The target was recombination protein NinG from Bacteroides.

Target sequence: MIRKLKSKKNDLKTKLDTVFSRYIRLRDVRPDGTFTCISCNKVLPYNQSDCGHYINRKHMSTRFSEKNCNAQCRSCNRYDEGNIQGYRRGLIAKYGESTVVLLESMKNQVNKISDYEYEAMIDHYRKEVKRLKKEKGIK

Starting minibinder: MKAKEKAKALKEIKSILQEMKRSGATEELVQQAKQRIEEAKEENKADAAFVVALWQIEFLLMQIIYKYQQKKKGKKGKKKKKKK

All structures and binding changes described here were predicted by computation, and none was observed in an experiment.

The first variant, A48G, was predicted to be beneficial. In the binder's third helix, A48 had rested against the target's A120 and D123, whereas glycine only grazed A120 and H124. Farther along, binder F59 gained a contact with target T99. Removing the methyl group may have let the helix settle more comfortably against the target. This variant became the baseline.

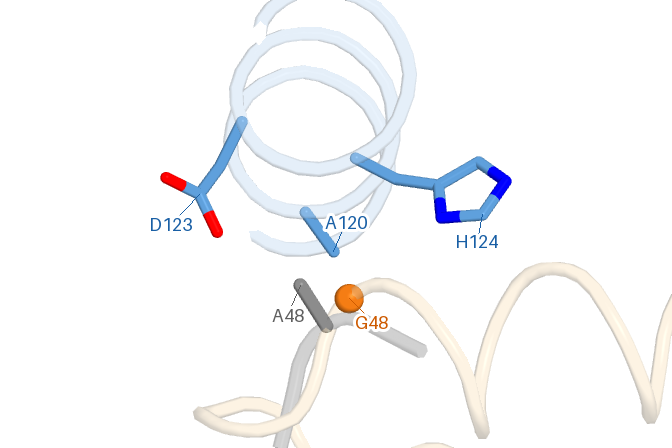
A48G, with the old residue in gray, the new one in orange and target A120, D123 and H124 in blue. Each close-up shows one of several predicted models, with close polar atoms joined by dashes; only those that persist from model to model count as bonds in the text.

K41L+Y66A was far inferior by the score and was dropped. In the binder's second helix, K41 had lain against target Y116 and formed a salt bridge with E117, while Y66 in the third helix had touched target V101. The variant could not be placed reliably on the target. Losing either the positive charge or the aromatic ring could have been responsible.

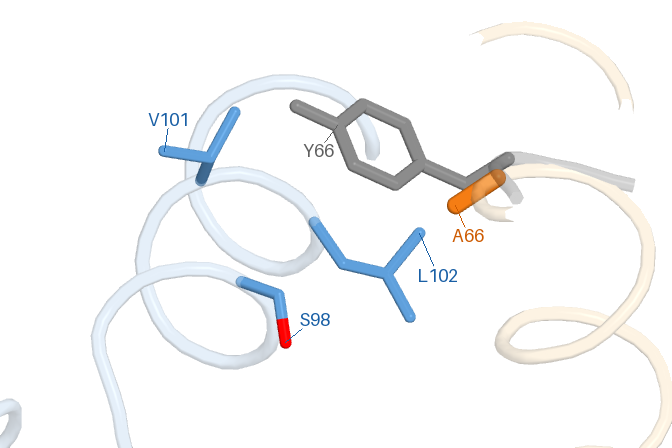
Y66A near target S98, V101 and L102, with the variant laid onto the earlier design's pose.

Y66F alone was expected to hurt, so the baseline stood. The swap removed only the hydroxyl from the ring that had met target V101, yet the binding arrangement became uncertain. That left no dependable new contacts to explain the setback.

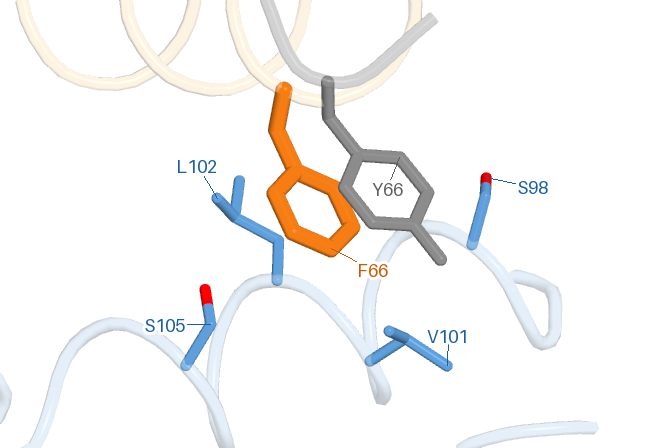
Y66F beside target S98, V101, L102 and S105.

E42I+Y66F was superior by the score, and both swaps joined A48G in the baseline. Binder F66 now reached target L102 as well as V101, a sensible setting for a nonpolar ring. In the second helix, I42 merely brushed target Y116, as the glutamate had. Since only E42I separated this variant from the previous one, it evidently helped when F66 was present. Its faint contact did not explain why, though shedding a negative charge near an acidic target helix was one possibility.

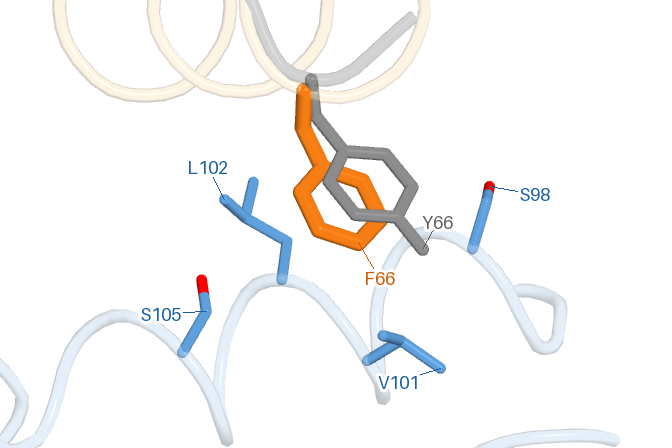
The Y66F swap of E42I+Y66F, with target S98, V101, L102 and S105.

K45F was predicted to be strongly deleterious and was not kept. K45, in the loop between the binder's second and third helices, had leaned on target Y116, and with phenylalanine there was no trustworthy model of the complex. Lysine can lay its flexible chain along a ring while keeping its charge in water, which a rigid phenyl group may have been unable to mimic.

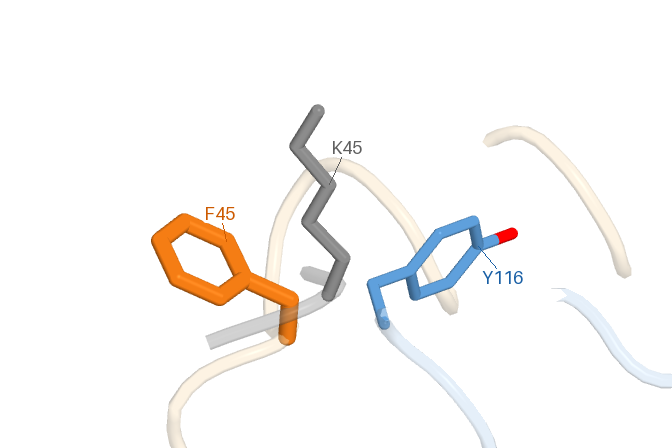
K45F next to target Y116.

Q70K was predicted to be neutral, and the baseline kept its glutamine. Neither residue made lasting contact with the target from this spot in the third helix. A hydrogen bond appeared between binder E38 and target Y116, but brought no evident advantage.

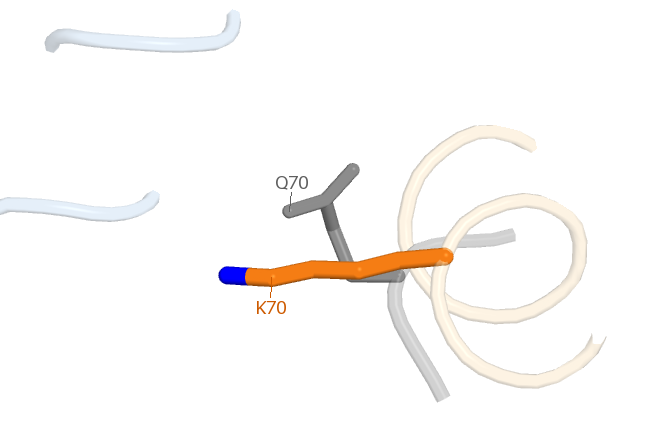
Q70K, with no target residue close enough to be drawn.

G48I+Q56A was expected to be a much weaker binder and was discarded. Binder G48 had been just within reach of target A120 and H124, and binder Q56 had lightly touched E66 in a target loop. No reliable placement emerged for the variant. A branched side chain might have crowded the target helix at position 48, but its effect could not be separated from losing the glutamine.

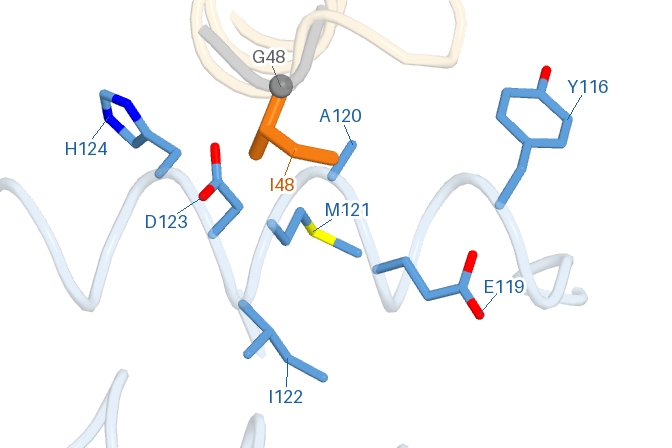
G48I laid onto the earlier design's pose, with target residues including A120, D123 and H124.

G48M+F66M also came out far inferior by the score, leaving the baseline unchanged. It added bulk where binder G48 had skimmed target A120 and H124, and replaced the ring that had covered target V101 and L102 with a flexible chain. The complex was too uncertain to read new contacts from, so crowding at one site and poorer packing at the other both remained plausible.

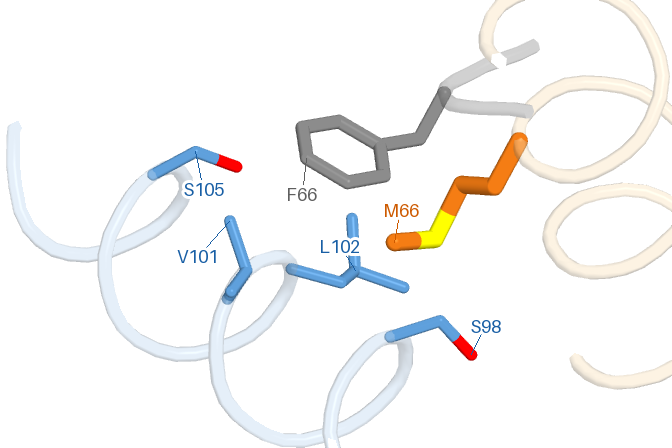
F66M overlaid on the earlier design's pose, near target S98, V101, L102 and S105.

E5Y+L60D was expected to help, and the pair was carried forward. Neither position 5 in the binder's first helix nor position 60 in its third held a consistent target contact, before or after. The hydrogen bond from binder E38 to target Y116 appeared again, but it had also accompanied the neutral Q70K. The contacts therefore did not explain the gain, and neither swap could be credited alone.

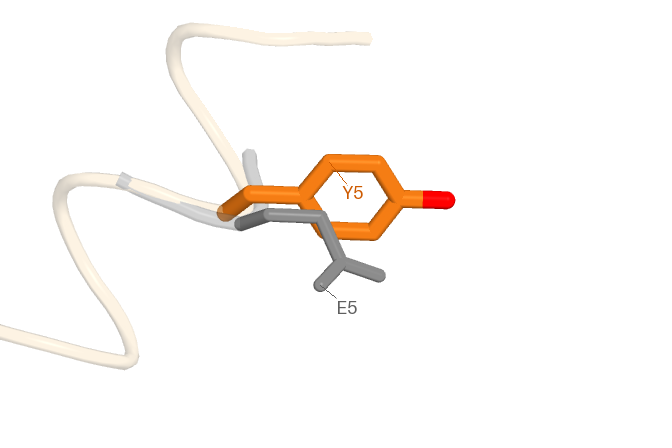
E5Y, with no target residue near enough to show.

W55R was predicted to be strongly beneficial and entered the baseline. In the third helix, W55 had nestled against target I113, E117 and M121 and donated a hydrogen bond to E117. Arginine gave up I113, kept M121 and formed a salt bridge with E117, which was already paired with binder K41. The likely lesson was that this site valued charge complementarity over a broad aromatic surface. Arginine could offer its positive tip to the glutamate while retaining enough hydrocarbon to lie against the methionine.

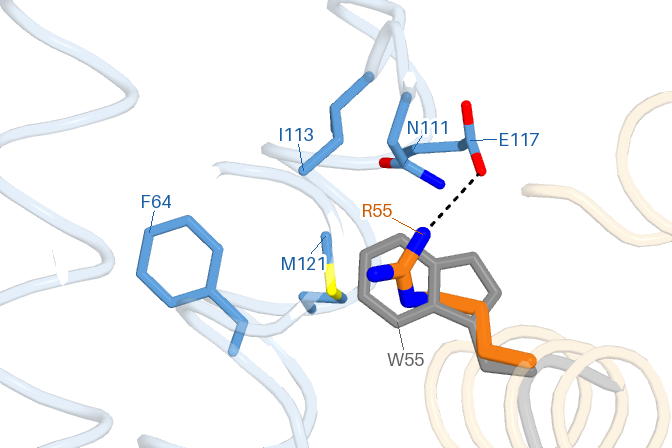
W55R among target F64, N111, I113, E117 and M121.

S23Q+K41A was inferior by the score and was set aside. Position 23 in the first helix stayed clear of the target with either residue. Binder A41 still touched target Y116, but the lysine's packing and salt bridge with E117 were gone, as was the hydrogen bond from binder E38 to Y116. This made K41A the likelier cause, though it was not tested alone, and suggested that R55 had not made the lysine redundant.

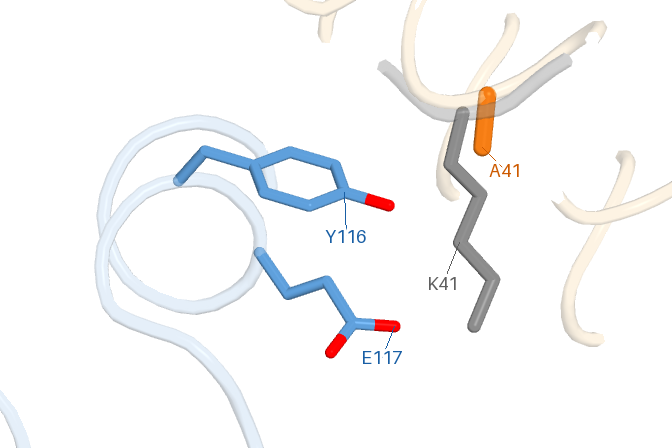
K41A facing target Y116 and E117.

E38D+G48R was expected to hurt and was not adopted. In the second helix, the shorter D38 no longer hydrogen bonded to target Y116. R48 found room against target A120 and D123, so a large residue could fit there, but the packing changed elsewhere. Binder V51 gained target Y116 and E117, and binder V52 traded Y125 for A120. Binder I42 also lost Y116, and F59 lost T99. The new contacts apparently did not make up for the lost ones.

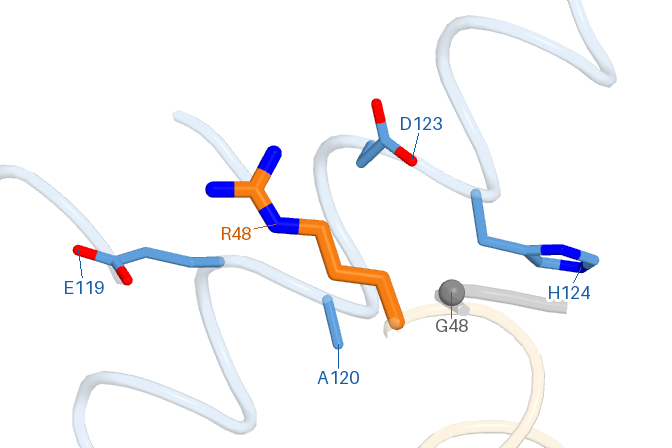
G48R alongside target E119, A120, D123 and H124.

With F59P+M62Y, the design was expected to be a far weaker binder, and the baseline held. F59 in the third helix had sat among target K67, T99, L102, L103 and M106, of which proline retained only L102 and M106. Binder M62 had touched L102, whereas Y62 met target Q109. The binder shifted, with R55 gaining a hydrogen bond to target N111 and F66 leaving V101 and L102. Proline probably both underfilled the hydrophobic site and strained the helix, although the tyrosine may have contributed.

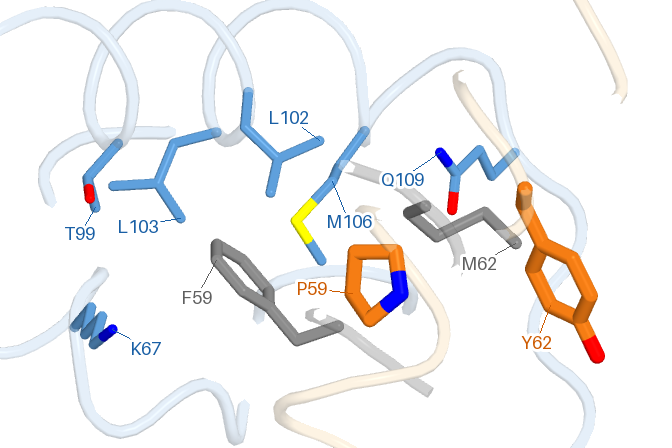
F59P+M62Y with target K67, T99, L102, L103, M106 and Q109.

K41E+V51Q was predicted to be highly deleterious and was rejected. Binder K41 had contacted target Y116 and paired with E117, and V51 in the third helix had fitted against target A120. With no credible bound arrangement for the variant, the reasons could only be inferred. E41 would face a like charge at E117, and Q51 would bring a longer, polar group into a small nonpolar contact.

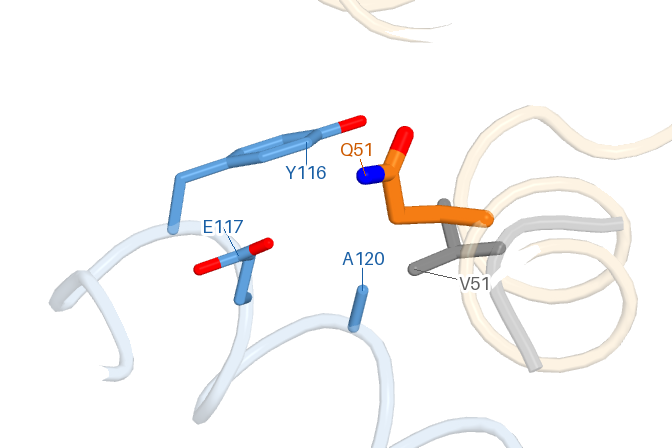
V51Q near target Y116, E117 and A120.

A49P+F66W was expected to hurt badly and went no further. Near the start of the third helix, A49 had made only glancing contact with target H124, while F66 had lain across target V101, L102 and S105. The variant's position on the target was unresolved. Proline might have disturbed the local backbone, or tryptophan might have been too large for the phenylalanine's site.

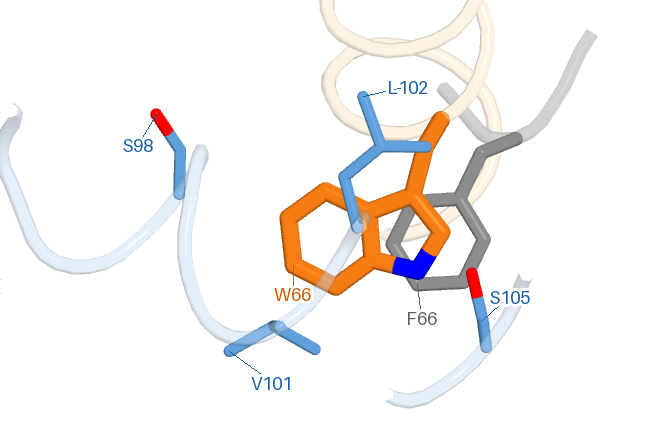
F66W beside target S98, V101, L102 and S105.

D47P was inferior by the score, so the aspartate stayed. From the loop before the third helix, D47 had made no stable target contact, and proline came only lightly against target Y116 and A120. Binder M1, K2 and Y5 now met Y116, but E38 lost its hydrogen bond to that residue, and K41 lost both its Y116 contact and its E117 salt bridge. A stiffer loop may have rearranged this end of the interface at the second helix's expense.

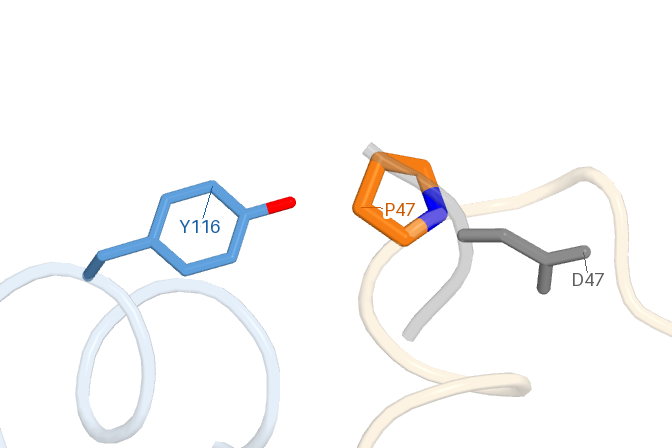
D47P next to target Y116.

Q63E was about level with the baseline by the score and was not retained. Glutamine and glutamate both rested on target L102 from the third helix, although neighboring binder M62 lost its own L102 contact. The two side chains are similar in shape, which seemed to matter more here than charge.

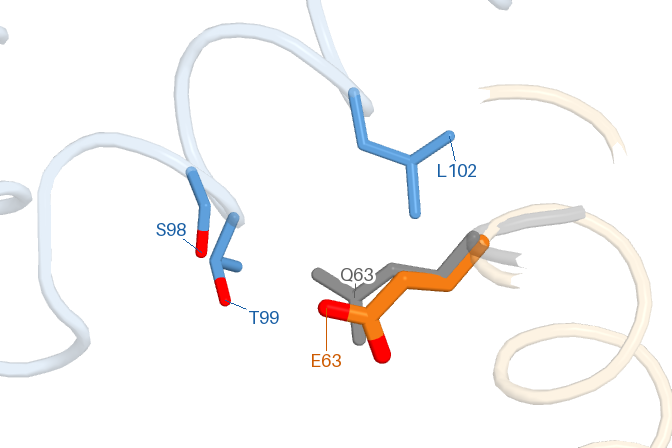
Q63E with target S98, T99 and L102.

I42E+R55W, which restored two starting residues, was predicted to be strongly deleterious and was dropped. Binder position 42 contacted target Y116 either way. W55 regained target I113 and kept M121, but offered E117 a hydrogen bond in place of the salt bridge, and binder E38 lost its bond to Y116. The result agreed with the earlier gains from the opposite swaps, without showing how the loss was divided between them.

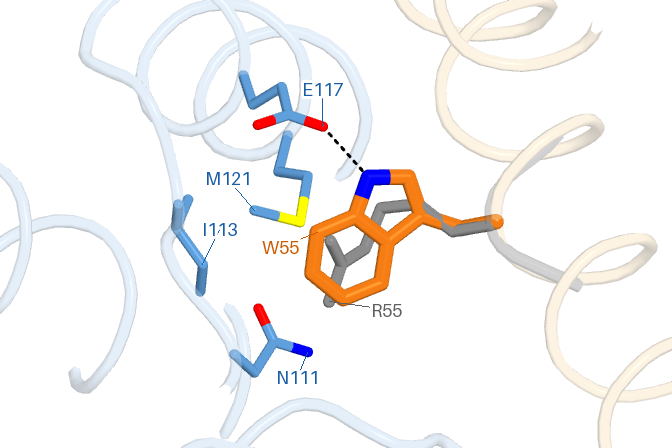
R55W among target N111, I113, E117 and M121.

The best design overall was thus the baseline established by W55R. It carried E5Y+E42I+A48G+W55R+L60D+Y66F, was far superior to the starting design by the score, and had a confidently predicted interface.

Final sequence: MKAKYKAKALKEIKSILQEMKRSGATEELVQQAKQRIEEAKIENKADGAFVVALRQIEFDLMQIIFKYQQKKKGKKGKKKKKKK

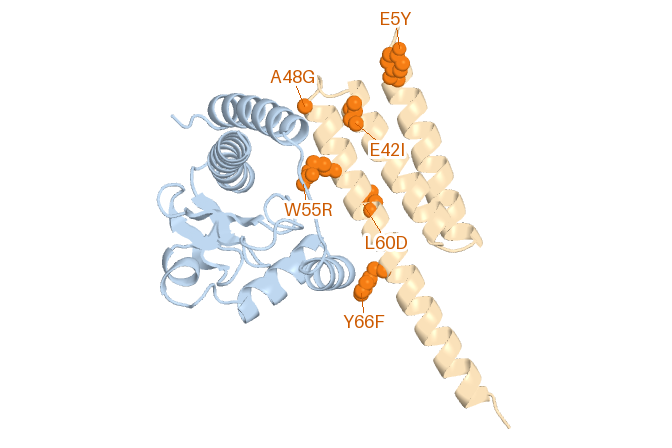
The whole final complex, with the target in pale blue, the binder in pale orange and the side chains that differ from the start as orange spheres.

Taken together, the predictions favored a binder that served two chemically different parts of NinG. Around target Y116 and E117, they favored long, positively charged side chains at binder positions 41 and 55, both paired with E117, with the clearest evidence for arginine at 55. Target Y116 was held by a hydrogen bond from binder E38 and by packing from K41, I42 and K45. Nearby, the compact nonpolar V51 and V52 of the binder covered target A120, M121, H124 and Y125, and glycine was preferred to alanine at position 48.

On the hydrophobic patch around target L102, the favored design placed phenylalanines at 59 and 66, with M62 and Q63 between them. Position 63 tolerated glutamate, while F66 was favorable only once I42 accompanied it. Y5 and D60 were predicted to help as a pair, for no clear structural reason.

The predictions argued against phenylalanine at binder position 45, proline at 47 and a return to tryptophan at 55. Less certainly, because these swaps came in pairs, they also disfavored removing the positive charge at 41, shortening E38, adding bulk at 48, making 51 polar, putting proline in the third helix, and using alanine, methionine or tryptophan at 66.